The target is a Peptidase M15A C-terminal domain-containing protein, given here as a single chain that may be one domain of the whole: MAMLSAHFSESEFACKHCGELPAYGISSALLTGLERLRARLGRPINITSGYRCPVHNAAVGGVSNSQHVAGTAADIYVDGVSTRELARICKQIFDGVGTYVSQGFVHVDMRAGGSVPGYYLWEG
The binder is a minibinder of 68 residues, and its starting sequence is: ALSDDEARARLRREGERTFDAARARGETDHRAVGRRMFMNASEIFGPRMVRYYRIFVRVYRELAAEYA

The predicted pose of the binder on its target:
């Protein structure tokens, strides 16, 4: 199993439609942020969506300049941590944080390379 | 809509600008530059980016190879 970082594998980020990673790779800032989050929580992070190829992104209603297509985003949840609590912690680490309480996940992204934690916030 | 050749030419010009700016900043991570190039292309082509994504990838790989 090919690893992108200590706890996160290539397969966890591969597009569910095409099975590929982007040619420009998964953002190292995203991986670093996810490792920091995992260390802070002491719990595995479940990735429900990493890279989305443009075909898949369009099929799920994503915008054409989606951070998932750019390889800078992941949708995540953590067993034993409420969606709102997870989002609260993510706002200290990731540039973008979208909170989707009814769907049970948090979108995180490093659209600015990790330079502006909690700057881009929204609720789904 | 642009032909594939017109789209490639536009992607090449825009990508060259992105890589030149990165070079001027001393940025060494061509993958980060490629992600920035993707975001710029997505703004240009909007929903049509799906049609031009394979062309985009080929142009990105060419520019990345030239970057070092």
């Amino acid at each position: 199993m090919a690893m992108l970082s200590a706890h996160f594998s290539e397969s966890e980020f591969a597009c569910k439609h095409c099975g590929e990673l982007p040619a420009y790779g998964i953002s190292s800032a995203l991986l670093t942020g996810l490792e920091r989050l995992r260390a802070r929580l002491g719990r595995p992070i479940n990735i429900t969506s990493g890279y989305r190829c443009p075909v898949h992104n369009a099929a799920v209603g994503g915008v054409s300049n989606s951070q998932h297509v750019a390889g800078t985003a992941a949708d995540i949840y953590v067993d034993g941590v409420s969606t709102r609590e997870l989002a609260r912690i993510c706002k200290q680490i990731f540039d973008g944080v979208g909170t989707y309480v009814s769907q049970g996940f948090v979108h995180v992204d490093m659209r600015a390379g990790g330079s502006v934690p909690g700057y881009y916030l929204w609720e789904g | 809509a642009l032909s594939d050749d017109e789209a490639r030419a536009r992607l090449r010009r825009e990508g060259e600008r992105t890589f030149d700016a990165a070079r001027a900043r001393g940025e060494t991570d061509h993958r980060a530059v490629g992600r920035r190039m993707f975001m710029n292309a997505s703004e240009i082509f909007g929903p049509r980016m799906v049609r031009y994504y394979r062309i985009f990838v080929r142009v990105y790989r060419e520019l990345a190879a030239e970057y070092a």

The starting design sets two of its helices, helix 2 and helix 3, against a surface built from both helices and loops of the target. Tyr24 of the target lies at the center of the contact. Around it are the loop residues Ala23, Gly25 and Ser27, a nonpolar patch of Pro54, Val55, Val69 and Ala70, and a more polar edge at Ser64 and Asn65. From helix 2 of the binder, Arg31, Arg35 and Phe38 reach Tyr24, while Met39, Ser42 and Glu43 lie toward Asn65. From helix 3, Val50 meets Pro54 and Val55, Tyr53 and Phe56 meet Tyr24, and Val57 and Tyr60 cover Ala23. Both the structures and the outcomes described here are computed, not measured in a laboratory.

The first variant carries the mutation Arg61 to Gln, in helix 3 of the binder. It is predicted to be neutral, so the starting design remains the best design so far. Arg61 only grazes the target's Ala23, and Gln61 does the same. Val57 of the binder loses its contact with Ala23, without a clear effect on the prediction. A likely reason for the small effect is that this side chain sits at the margin, where losing a charge changes little.

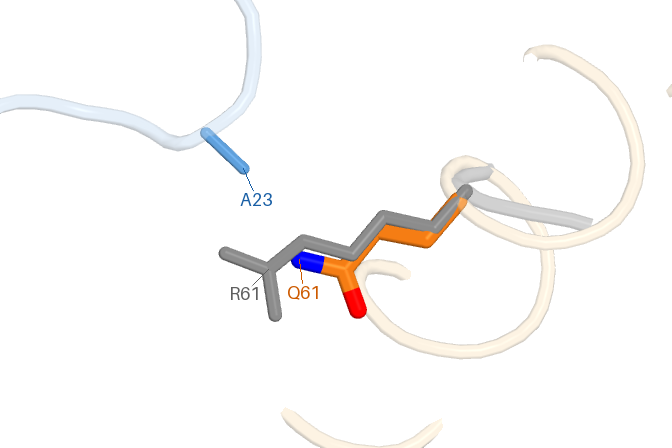
Arg61 to Gln beside target Ala23, with the old side chain in gray, the new one in orange and the target residue in blue. The close-ups each come from a single predicted structure, whose polar contacts are dashed; the text goes by what most predictions agree on, which may be fewer bonds.

The next variant has Ser42 to Ala, in helix 2. It is a better predicted binder and becomes the best design so far. Ser42 hydrogen-bonds to the backbone of the target's Ser64 and packs against Asn65; Ala42 keeps only the packing. The binder's Glu43 also loses its hydrogen bond to Asn65. The gain therefore comes despite fewer polar contacts, and the contacts themselves do not explain it. One possibility is that a small nonpolar side chain suits this spot because it has no polar group to satisfy.

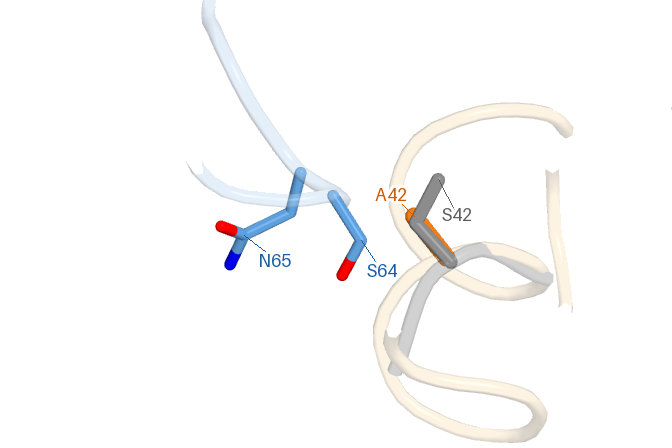
Ser42 to Ala near target residues Ser64 and Asn65.

Two mutations in helix 3 come together next: Val50 to Ala and Tyr60 to Phe. The pair is a poorer predicted binder, and the best design so far is kept. Ala50 still touches the target's Pro54, and Phe60 still packs on Ala23 and Tyr24. The visible losses are elsewhere: Tyr53 no longer contacts Tyr24, and Phe38 no longer contacts Ala70, although Arg35 gains a hydrogen bond to the backbone of Ala70. Ala50 offers less nonpolar surface and Phe60 lacks a hydroxyl, but this variant cannot say which change matters.

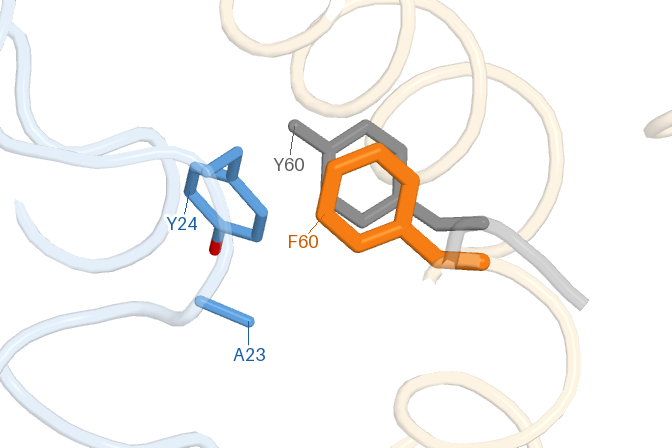
Tyr60 to Phe against target residues Ala23 and Tyr24.

In helix 2, Phe38 to Arg is predicted to be strongly deleterious, and the best design so far stands. Phe38 packs on the target's Tyr24, Val69 and Ala70, a largely nonpolar setting. The model does not place Arg38 reliably, so no replacement contacts can be claimed for it. The likely problem is a charged side chain where the target offers mainly nonpolar surface.

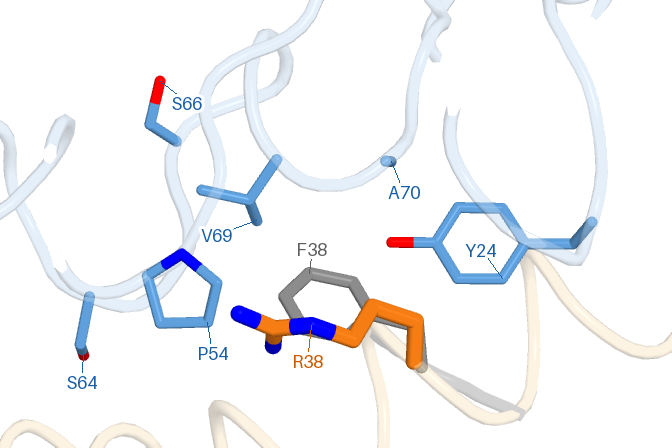
Phe38 to Arg in the region of target residues Tyr24, Val69 and Ala70.

Tyr53 to Gln, in helix 3, makes a poorer predicted binder and is not carried forward. Tyr53 hydrogen-bonds to the target's Tyr24 and Tyr51 and packs on Tyr24 and Pro54. Gln53 retains only the packing on Pro54. Nearby, Phe38 loses Ala70 while Arg35 gains a hydrogen bond to that residue's backbone. The simplest inference is that glutamine, smaller and without a ring, covers too little of this surface.

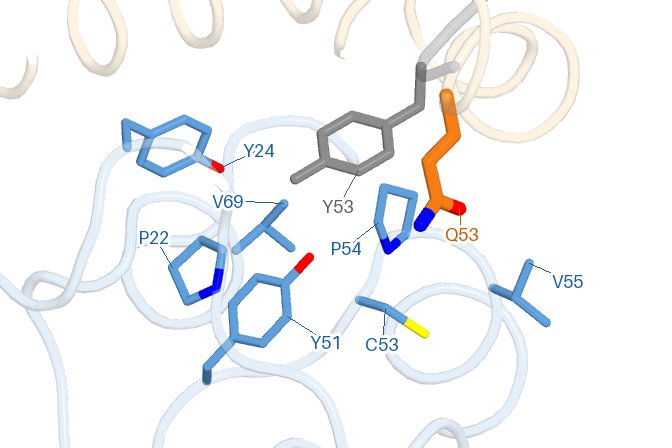
Tyr53 to Gln near target residues Tyr24, Tyr51 and Pro54.

Pro47 to Glu, also in helix 3, is predicted to be beneficial, and the variant becomes the best design so far. Proline here sits at the fringe of the interface, just reaching the target's Ser64, and glutamate does no more. No other contact changes. The mutation exchanges a nonpolar residue for a charged one, but the contacts give no reason for the improvement.

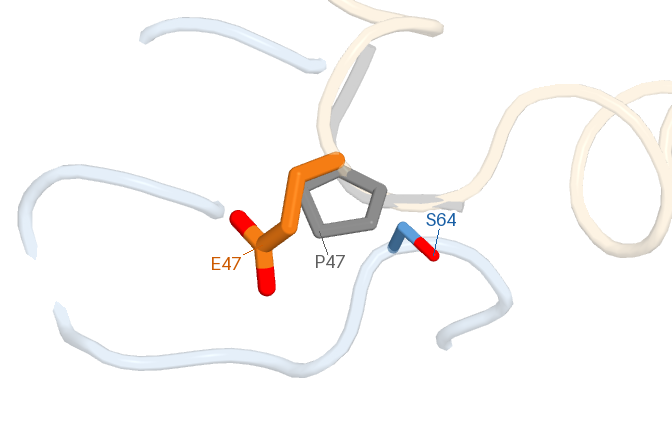
Pro47 to Glu beside target Ser64.

Two neighbors in helix 2 then change together: Arg31 to Asn and Ala32 to Glu. This variant is a better predicted binder and becomes the best design so far. Asn31 still packs on the target's Tyr24, as Arg31 does, while Glu32 comes just within reach of Ser27 and Ser28, where Ala32 has no steady contact. Arg35 gains a hydrogen bond to the backbone of Ala70, but Tyr53 loses its contacts with Tyr24, keeping those with Tyr51 and Pro54. A polar pair may suit this loop edge, though the benefit cannot be assigned to either mutation.

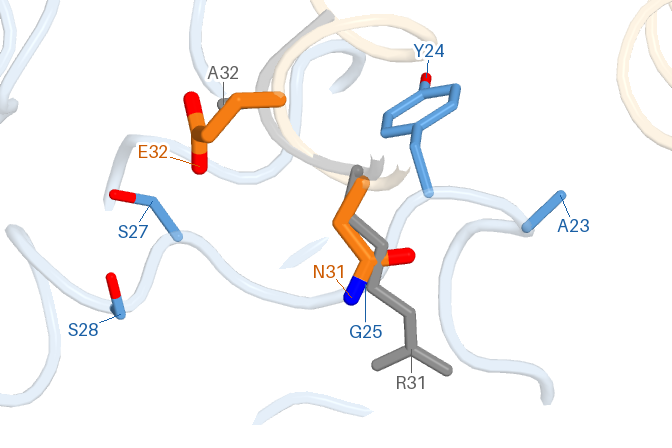
Arg31 to Asn and Ala32 to Glu near target residues Tyr24, Ser27 and Ser28.

Another pair in helix 2 follows, Arg35 to Ile with Met39 to Phe. Together they make a far poorer predicted binder, and the best design so far is unchanged. Arg35 hydrogen-bonds to the backbone of the target's Tyr24, Gly25 and Ala70; Ile35 can only pack, on Tyr24, Ser27 and Thr72. Phe39 keeps Met39's contacts with Asn65 and Ala70 and adds Gln67. Asn31 picks up hydrogen bonds to the backbone of Tyr24 and Gly25, yet the prediction still falls sharply. The loss of arginine's polar contacts is a plausible cause, but the pair alone does not prove it.

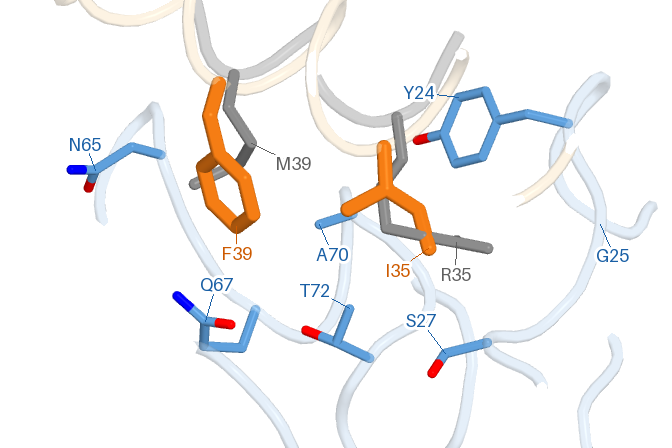
Arg35 to Ile and Met39 to Phe among target residues Tyr24, Gly25, Asn65, Gln67 and Ala70.

Arg35 to His, tested alone, is a poorer predicted binder, and Arg35 is retained. His35 keeps the hydrogen bonds to the backbone of the target's Tyr24 and Gly25 but loses both the hydrogen bond and the packing at Ala70. Tyr53 regains its contacts with Tyr24, which does not rescue the prediction. Histidine is shorter than arginine, and probably cannot serve both sides of this site at once.

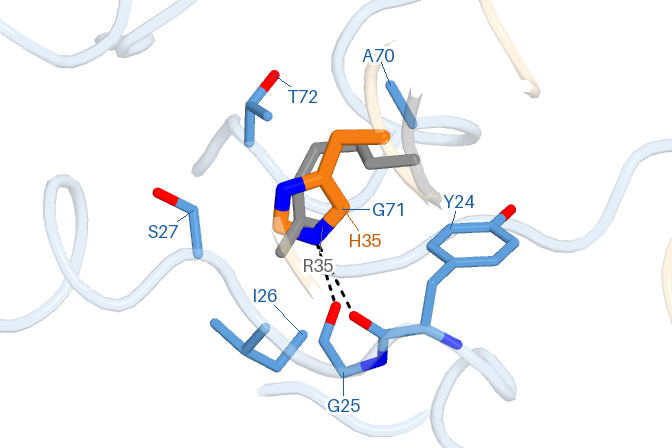
Arg35 to His near target residues Tyr24, Gly25, Ser27 and Ala70.

At the Ala23 end of helix 3, Tyr60 to Ala is predicted to be strongly deleterious, leaving the best design so far in place. Tyr60 packs on the target's Ala23 and Tyr24, whereas Ala60 has no steady contact with the target. The likely reason is size: alanine is too small to replace the ring and leaves this end of the interface poorly covered.

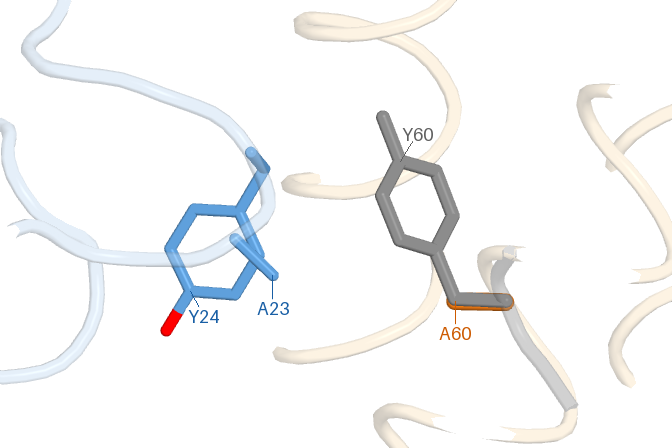
Tyr60 to Ala facing target residues Ala23 and Tyr24.

Gly34 to Trp, in helix 2, yields a far poorer predicted binder and is set aside. Gly34 lies close to the target's Tyr24 but makes only slight contact. The model gives no dependable placement for Trp34, so its contacts cannot be read. The probable difficulty is bulk, since the largest of the side chains replaces the smallest residue in a place close to the target.

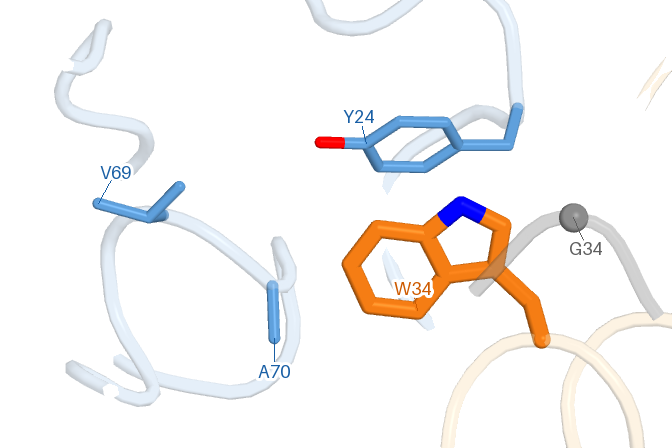
Gly34 to Trp near target residues Tyr24, Val69 and Ala70.

In helix 3, Phe56 to Ile is predicted to be deleterious, and Phe56 stays. Phenylalanine packs on the target's Tyr24; isoleucine makes no steady contact. Both are nonpolar, so greasiness alone does not appear to be enough here. The larger, flat aromatic ring is probably what allows position 56 to reach Tyr24.

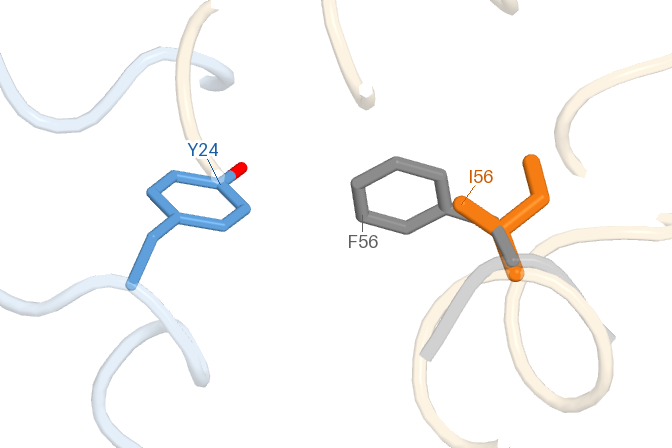
Phe56 to Ile opposite target Tyr24.

Met39 to Phe now appears without a change at Arg35. It is a better predicted binder and becomes the best design so far. Phe39 keeps the packing on the target's Asn65 and Ala70 and extends it to Gln67. Phe38 also gains contact with Asn65, and Tyr53 regains a hydrogen bond to Tyr24. The broader aromatic side chain probably covers this patch more fully. Because Phe39 is favorable alone, the sharp drop in the earlier pair points to the loss of Arg35.

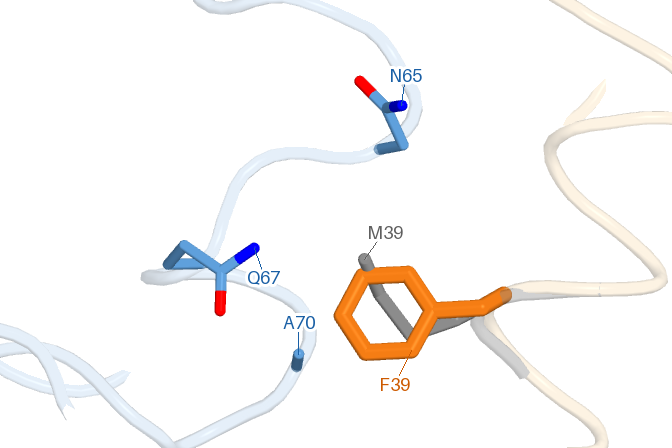
Met39 to Phe over target residues Asn65, Gln67 and Ala70.

Phe38 to Met, in helix 2, is a poorer predicted binder, so Phe38 is kept. Met38 still packs on the target's Tyr24 and Val69 but gives up Asn65 and Ala70. Its neighbor Phe39 loses Gln67 and Ala70, and Tyr53 loses its hydrogen bond to Tyr24. The backbone of Ala42 gains a hydrogen bond to Ser64, without making up the difference. Methionine is nonpolar but has no ring, and likely fills this central position less well.

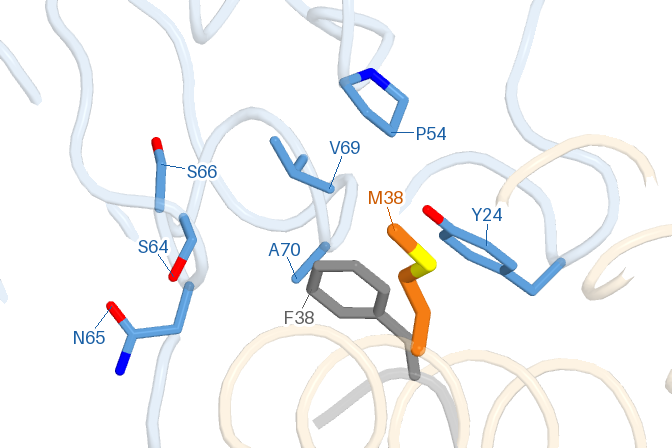
Phe38 to Met among target residues Tyr24, Asn65, Val69 and Ala70.

Tyr53 to Gln returns, this time alongside Phe39 and the other accepted mutations. It is again a poorer predicted binder, and Tyr53 remains. The hydrogen bonds to the target's Tyr24 and Tyr51 disappear, while packing on Pro54 persists. The repeated result suggests that glutamine's shortage of aromatic surface matters in this setting too.

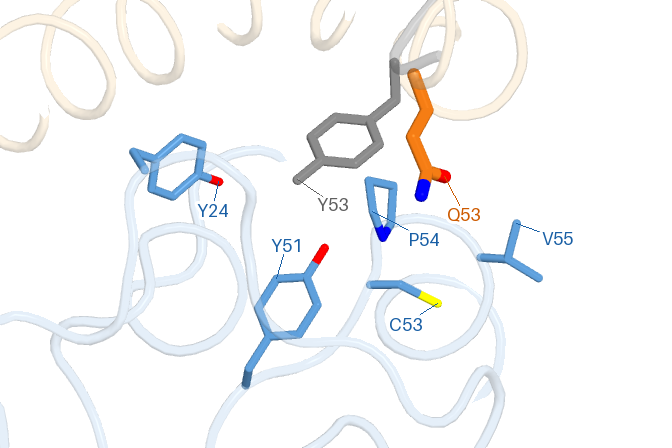
Tyr53 to Gln near target residues Tyr24, Tyr51 and Pro54, with phenylalanine at binder position 39.

At the same position, Tyr53 to Trp is predicted to be beneficial, and this variant becomes the best design so far. Trp53 makes neither of tyrosine's hydrogen bonds, to Tyr24 or Tyr51 of the target. Instead it packs on Tyr24 and Val69 while holding Pro54. Val57 loses its contact with Ala23. Broad aromatic packing seems to count for more here than those hydrogen bonds.

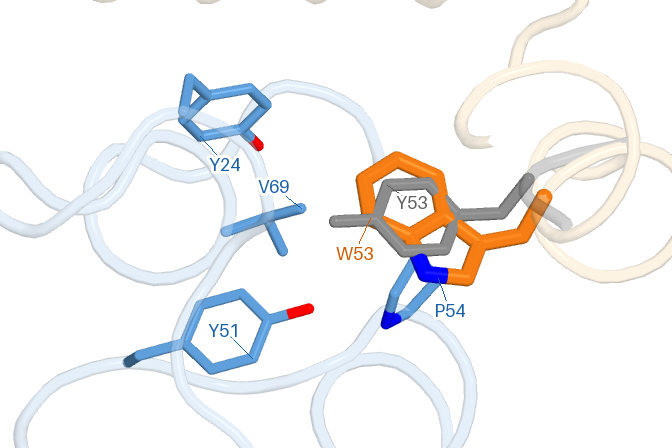
Tyr53 to Trp against target residues Tyr24, Pro54 and Val69.

This last variant is the best overall, and a far better predicted binder than the starting design. It combines Arg31 to Asn, Ala32 to Glu, Met39 to Phe, Ser42 to Ala, Pro47 to Glu and Tyr53 to Trp: ALSDDEARARLRREGERTFDAARARGETDHNEVGRRMFFNAAEIFGERMVRYWRIFVRVYRELAAEYA

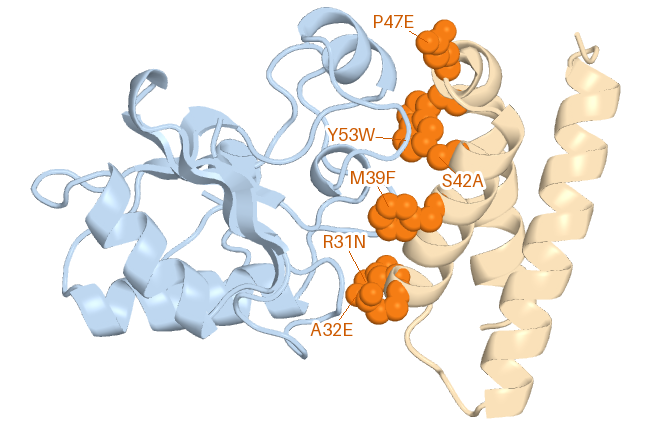
The whole final complex, with the target in pale blue, the binder in pale orange and the side chains that differ from the start as orange spheres.

The predictions favor a binder that surrounds the target's Tyr24 with aromatic side chains and covers the nonpolar surface beside it. Position 38 wants phenylalanine: methionine is poorer and arginine far poorer. Position 53 favors tryptophan over tyrosine, and tyrosine over glutamine. Position 56 needs its phenylalanine rather than isoleucine, and position 60 needs a large side chain rather than alanine; whether tyrosine's hydroxyl matters there is unsettled, because phenylalanine was tried only alongside a change at Val50. At position 39, phenylalanine improves on methionine by spreading over Asn65, Gln67 and Ala70.

Amid these rings, position 35 calls for arginine, which hydrogen-bonds to the backbone of Tyr24, Gly25 and Ala70. Histidine is poorer there, and isoleucine appears worse still, though it was tried only with Phe39. Position 42 favors a small alanine near Asn65, and position 34 should stay small. Asparagine and glutamate at 31 and 32 help as a pair, glutamate at 47 helps for reasons the contacts do not show, and position 61 tolerates glutamine. What to avoid is charge at position 38, bulk at position 34, and the loss of aromatic cover around Tyr24.